User: The target is the cell division protein FtsQ from Salmonella enterica.
Target sequence: MLYGPEGSASEVLQGYREMGQVLAKDKFTLKEAAMTARRSWQLTLNNGIKLNLGRGDTMKRLARFVELYPVLQQQAANRWQTD
Starting binder: SPSSLSADDLADILESLAEAPLGMDEERREKLRRHLRRFRRGGERAAEETARAMEAEGDDDFAILATLIRNHFVNQ

Computed backbone of the complex, before any changes:
């Protein structure tokens, strides 16, 4: 699902494609992408994670998240040791 | 099987992320620890207040860590 202000469909689609390419390298897919009139971005990933990227350096923030999340996942797996 | 992290567990992980790979200096890591003292007490109100306070630091690393507090899910 893509969301944006009236008349912004091309811009939202372009952002969706660019962000989708960054996310795909780490096996994430976008479930939803929303851009506000002020060009602030919010994403929902296929695993339910919601990212508020704000406006401005959104691609840099997304790349930073992609770097951090696998480390968080590994440490989380280590802590609740279900086996 | 999937499980949720306790507030204490997530706080420990965030402190670890602040050291590596974020590489925050000692002063910023101490600020993070102070924010997380409230978060460790648990509850949605503590999490919201902590995330908001971290966002107010005006620091991109604190903002990313606050996002993780607001989204504490692990999917299988």
């Amino acid at each position: 699902m893509l969301y944006g202000p009236e008349g912004s469909a091309s811009e939202v689609l372009q952002g969706y494609r660019e962000m989708g390419q960054v996310l795909a390298k780490d096996k994430f897919t976008l479930k939803e992408a929303a851009m506000t009139a002020r060009r602030s971005w919010q994403l929902t990933l296929n695993n339910g994670i919601k990212l508020n990227l704000g406006r401005g350096d959104t691609m840099k923030r997304l790349a930073r998240f992609v770097e951090l999340y696998p480390v968080l996942q590994q440490q989380a797996a280590n802590r609740w040791q279900t086996d | 099987s999937p499980s949720s992290l306790s507030a204490d567990d997530l706080a420990d992980i965030l402190e670890s992320l602040a050291e590596a790979p974020l590489g925050m200096d000692e002063e910023r890591r101490e600020k993070l620890r102070r924010h997380l003292r409230r978060f460790r007490r648990g509850g949605e109100r503590a999490a919201e207040e902590t995330a908001r306070a971290m966002e107010a630091e005006g620091d991109d690393d604190f903002a990313i860590l606050a996002t993780l507090i607001r989204n504490h899910f692990v999917n299988q």

Advisor: Every structure and outcome here is a computed prediction, with no laboratory measurement behind it.

User: Is F73Y predicted to bind more or less avidly than the starting binder?

Advisor: About equally, so the parent stays. Neither phenylalanine nor tyrosine at this helix 4 position touches the target steadily.

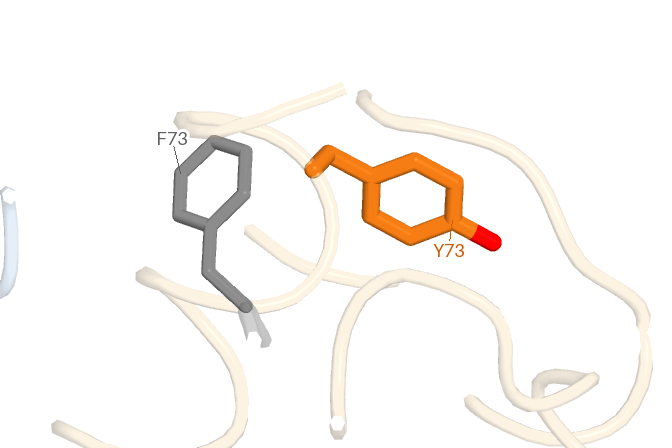
F73Y has no target residue near enough to draw; close-ups show old side chains gray, new ones orange and target residues blue. Each close-up shows one of several predicted models, with close polar atoms joined by dashes; a bond that most other predictions lack is treated as absent in the text.

User: Does S3E+L5E+D60N+L68M strengthen or weaken predicted binding?

Advisor: It weakens it, and no reliable pose emerges. In the parent, binder Leu5 rests on target Ala76 and Trp80, Asp60 pairs with target Arg61, and binder Leu68 meets target Phe65 and Leu72. Charging a hydrophobic contact or neutralizing a salt bridge could each be costly.

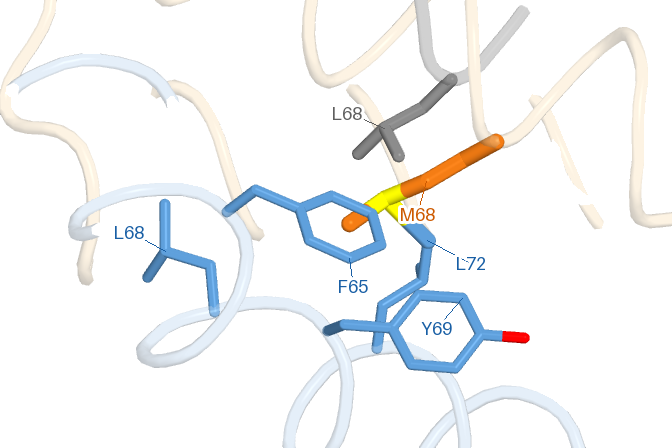
L68M with target Phe65, Leu68, Tyr69 and Leu72.

User: How does T67N rank against the parent?

Advisor: Above it in predicted binding, so it becomes the parent. Like threonine, this helix 4 asparagine lies against target Leu51, but it adds a hydrogen bond to the backbone of target Asn52. Its amide probably suits that strand's exposed backbone. Binder Asp60 also gains a salt bridge with target Lys60, though some contacts elsewhere lapse.

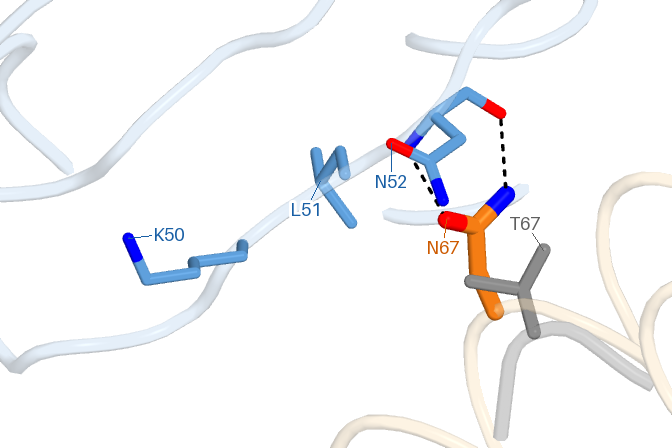
T67N with target Lys50, Leu51 and Asn52.

User: Is D9E+L22D+N75D an improvement?

Advisor: No, it is predicted to be a large step backward, without a dependable pose. Binder Asp9 pairs with target Arg79, and glutamate preserves the charge. L22D, however, puts charge where leucine packs against target Arg64 and Leu68, and N75D alters a hydrogen bond partner of target Gly48's backbone. Their effects cannot be separated.

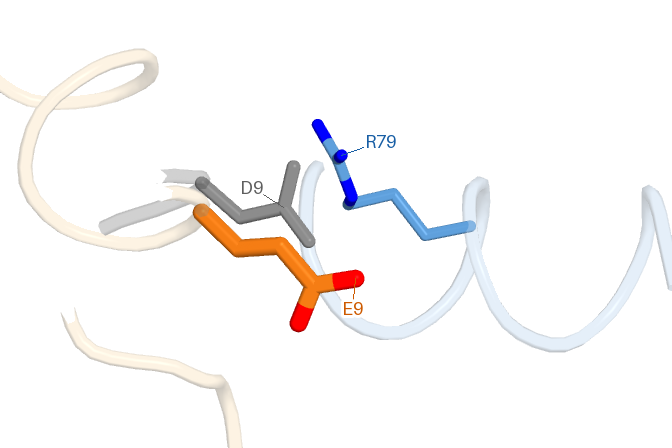
D9E with target Arg79.

User: Should D9M+D59M+D60W+L68K bind more or less avidly?

Advisor: Far less, by prediction, and its placement is uncertain. It removes the acids that pair with target Arg79, Lys60 and Arg61, and offers lysine to hydrophobic target Phe65 and Leu72. Both moves plausibly hurt.

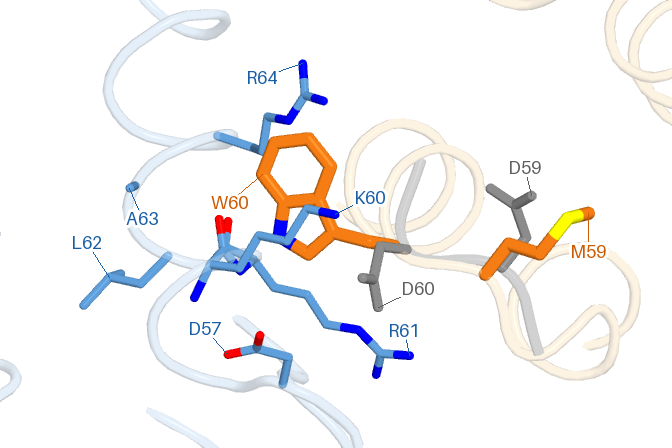
D60W and D59M, overlaid on the parent's pose, near target Asp57, Lys60, Arg61 and Arg64.

User: Does D9E+L17I+P21L+I64V strengthen or weaken binding?

Advisor: It is predicted to strengthen it, and all four changes carry forward. In the binder's loop, Leu21 reaches target Val71 as well as Leu68, which proline already touched. Ile17 in helix 1 shifts from target Val71 to Leu68, while Val64 keeps isoleucine's contacts with target Arg61, Arg64 and Phe65. Binder positions 9 and 12 lose their salt bridges to target Arg79. Better hydrophobic packing may outweigh that loss, but no single change can be credited.

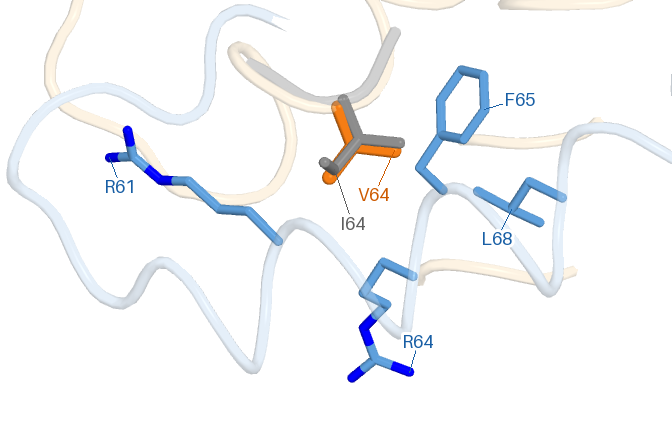
I64V with target Arg61, Arg64, Phe65 and Leu68.

User: Where does N71I rank?

Advisor: Below the parent in predicted binding. Binder Asn71, in helix 4, touches target Ile49 and hydrogen bonds to the backbone of target Lys50. Isoleucine keeps the first contact and adds target Phe65, but its side chain cannot hydrogen bond. The polar link apparently matters more than the added packing.

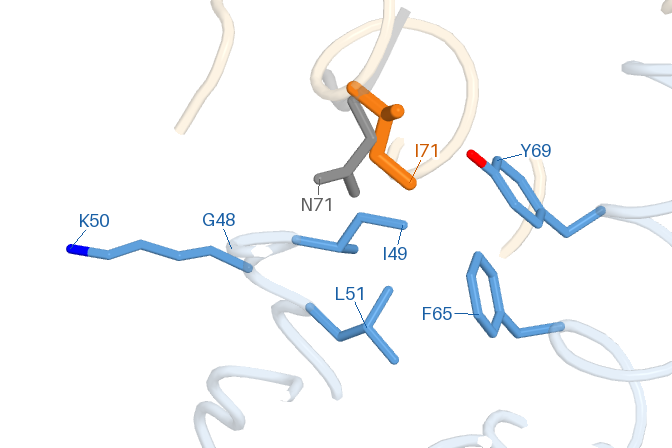
N71I with target Ile49, Lys50, Leu51 and Phe65.

User: Does S3Y+N67L+N75T improve on the parent?

Advisor: No, predicted binding falls. Binder Tyr3 settles against target Ala77, Trp80 and Thr82, where serine only brushed the surface. Leu67 still meets target Leu51 and Phe65 but loses the bond to target Asn52's backbone, and Thr75 gives up asparagine's faint contacts. The missing bond is a likely cause, though it is not isolated.

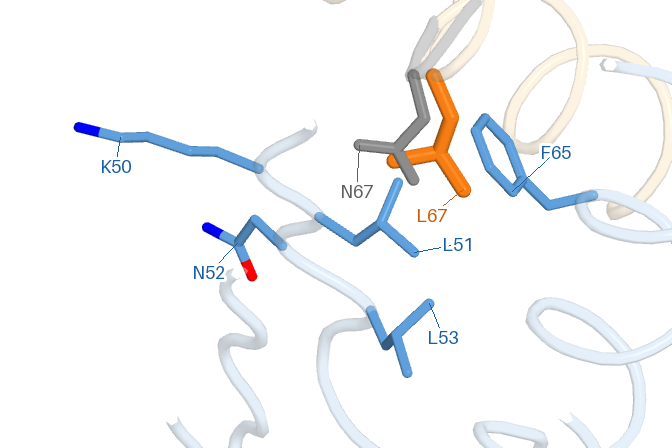
N67L with target Leu51, Asn52 and Phe65.

User: Would L21F+D61N+V64I bind more or less avidly?

Advisor: Much less, in the prediction, with no convincing pose. Binder Leu21 and Val64 both sit against the target helix, so enlarging them may crowd it, although earlier parents accommodated Ile64. D61N also removes a negative charge near target Arg64.

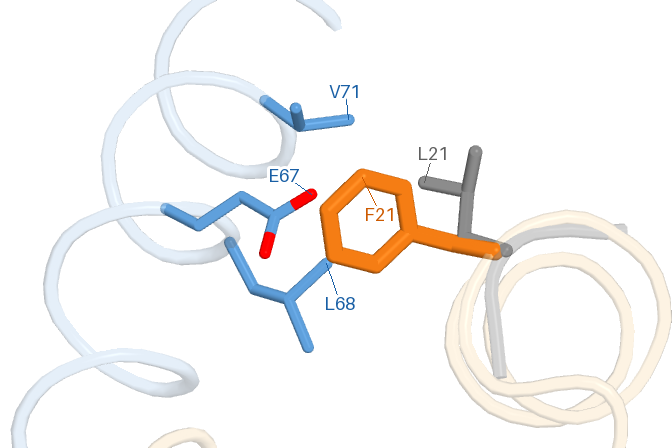
L21F, overlaid on the parent's pose, with target Glu67, Leu68 and Val71.

User: Does L21F+L22F+D61E+N67D strengthen or weaken binding?

Advisor: It is predicted to weaken it sharply, leaving the pose unresolved. Two bulky rings replace leucines that touch target Leu68, and aspartate lacks the hydrogen bond donor that Asn67 can offer the target backbone. L21F recurs here, making it suspect, but again it has company.

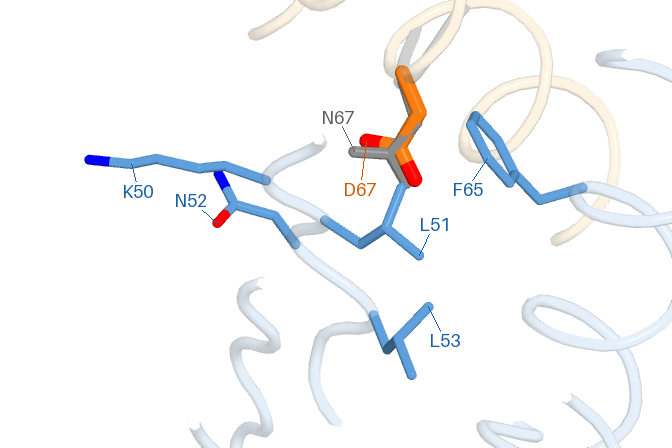
N67D, overlaid on the parent's pose, with target Leu51, Asn52 and Phe65.

User: How does A20R rank?

Advisor: Higher in predicted binding, making it the new parent. Neither residue at this helix 1 position holds a steady contact with the target, so the contacts do not explain the gain.

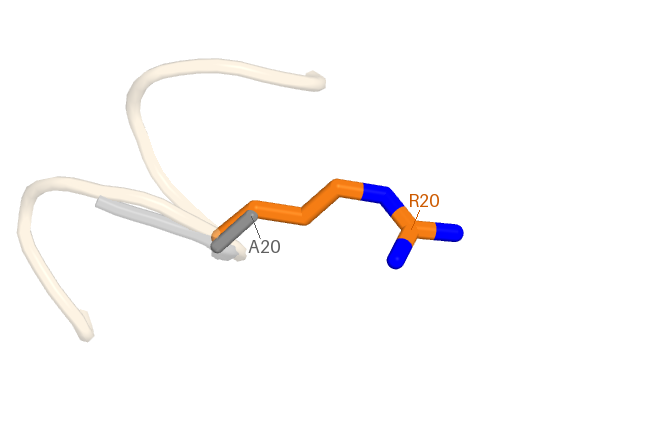
A20R, with no target residue near enough to draw.

User: Is L22P an improvement?

Advisor: No, it is predicted to be on par, and the parent stays. Binder Leu22 leans on target Arg64 and Leu68, whereas proline only grazes Arg64. Binder Ile17 picks up target Val71 and Leu72, perhaps offsetting the lost packing.

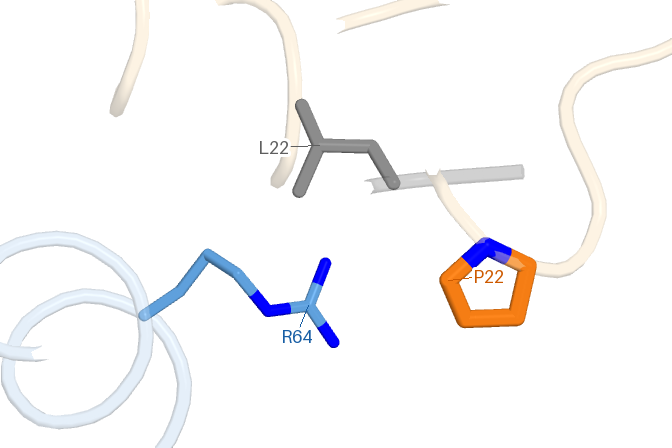
L22P near target Arg64, with the parent overlaid on the new pose.

User: Should L22P+R29L+R38A bind more or less avidly?

Advisor: More avidly, by prediction, and all three changes are kept. Pro22 again only grazes target Arg64, while binder Asn75 gains packing and a backbone hydrogen bond at target Lys50. Positions 29 and 38, in helix 2, have no steady target contact before or after. Since L22P alone was neutral, the gain seems to need one or both arginine replacements, perhaps by easing repulsion from this basic site.

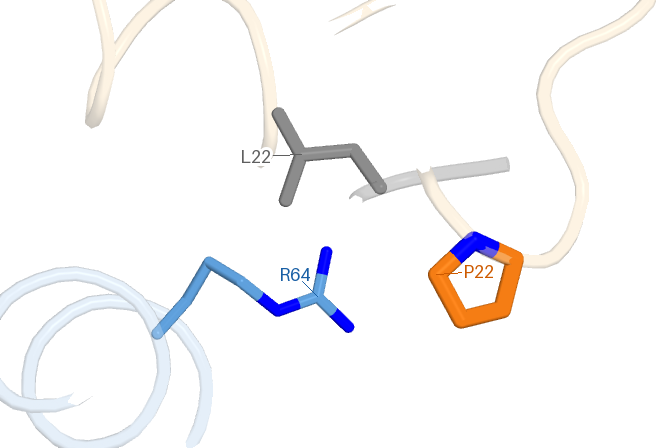
L22P beside target Arg64, with the parent superposed on the variant's pose.

User: Does E55I+G58F+R70G+N75Y strengthen or weaken binding?

Advisor: Predicted binding weakens greatly, and no trustworthy pose remains. N75Y replaces the asparagine bonded to target Lys50's backbone. The other three positions only skim the target, but glycine in helix 4 and the loss of a loop glycine could disturb the binder's fold.

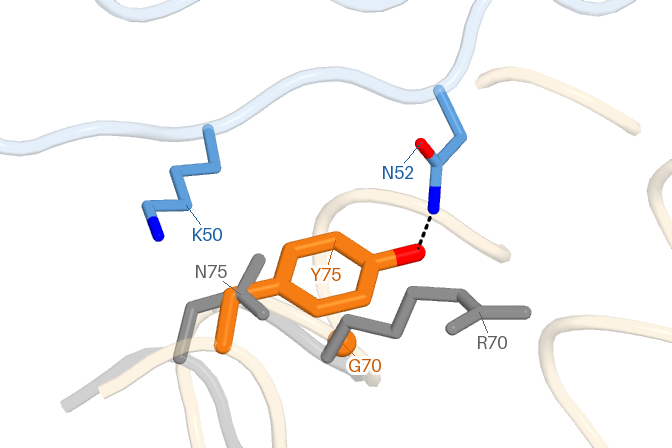
N75Y and R70G with target Lys50 and Asn52.

User: Where does I17L rank?

Advisor: Level in predicted binding, so Ile17 stays. Leucine keeps the contact with target Val71 and drops the one with target Leu68. Either hydrophobic shape seems adequate here.

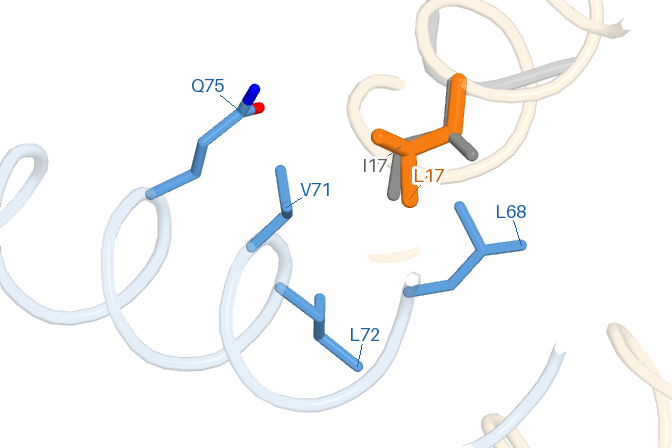
I17L with target Leu68, Val71, Leu72 and Gln75.

User: Is E9M+D59S+V64T an improvement?

Advisor: No, the prediction is a major setback with no settled pose. Acids disappear near target Arg79 and Arg61, and threonine brings a hydroxyl to where valine packs against target Phe65. Either lost charge attraction or a buried polar group could be responsible.

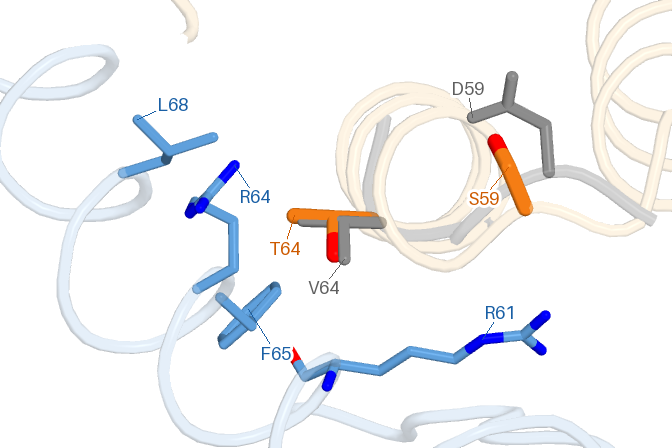
V64T and D59S, overlaid on the parent's pose, with target Arg61, Arg64, Phe65 and Leu68.

User: Would S4R+D60Y+N67W+N75Q bind more or less avidly?

Advisor: Far less, as predicted, and it cannot be placed with confidence. D60Y removes the acid bridging target Lys60 and Arg61, while N67W and N75Q replace asparagines bonded to the target backbone. Any of these might contribute.

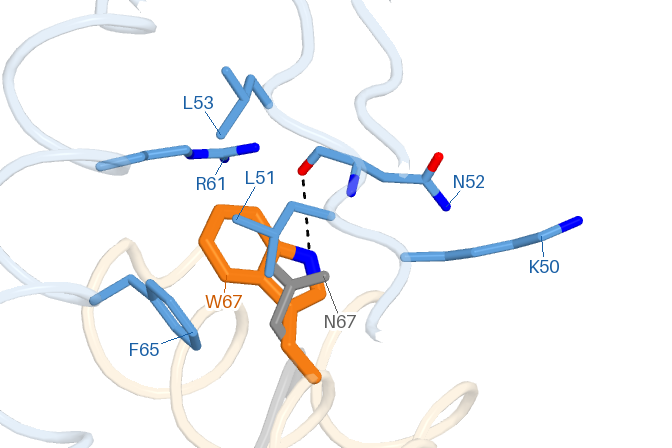
N67W with target Leu51, Asn52, Arg61 and Phe65.

User: Which design comes out best?

Advisor: The one carrying D9E+L17I+A20R+P21L+L22P+R29L+R38A+I64V+T67N. It is predicted to bind far better than the start, with a confidently modelled interface.
Final binder: SPSSLSADELADILESIAERLPGMDEERLEKLRRHLRAFRRGGERAAEETARAMEAEGDDDFAVLANLIRNHFVNQ

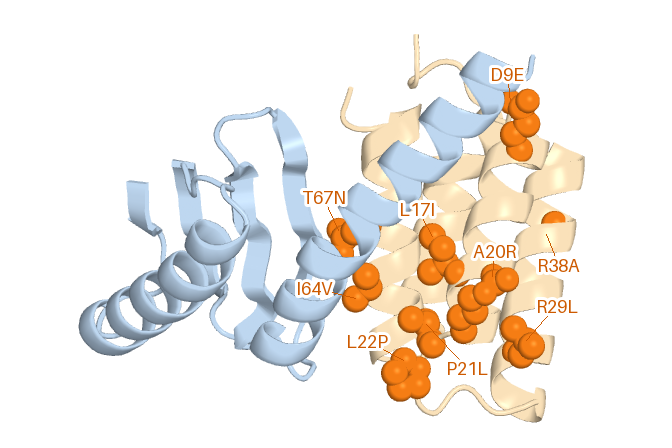
The final complex, with the target pale blue, the binder pale orange and side chains that differ from the start as orange spheres.

User: What does this target want from a binder?

Advisor: The predictions favor asparagines along the target strand: binder Asn67 bonding to the backbone of target Asn52, and Asn71 and Asn75 to that of target Lys50. Single changes support positions 67 and 71 directly.

They also favor moderately sized hydrophobic side chains against the target helix. Binder Val64 and Leu68 cover target Phe65, while Leu10, Ile13, Ile17 and Leu21 cover target Leu68, Val71 and Leu72. Around these, acids meet basic target residues: binder Asp60 at Lys60 and Arg61, Asp61 at Arg64, and Glu9 and Asp12 at Arg79.

The predictions argue against trading Asn71's hydrogen bond for hydrophobic packing. Less certainly, because those changes come in groups, they disfavor removing Asp60's charge, placing polar groups at binder positions 64 or 68, and putting bulky rings at 21 or 67.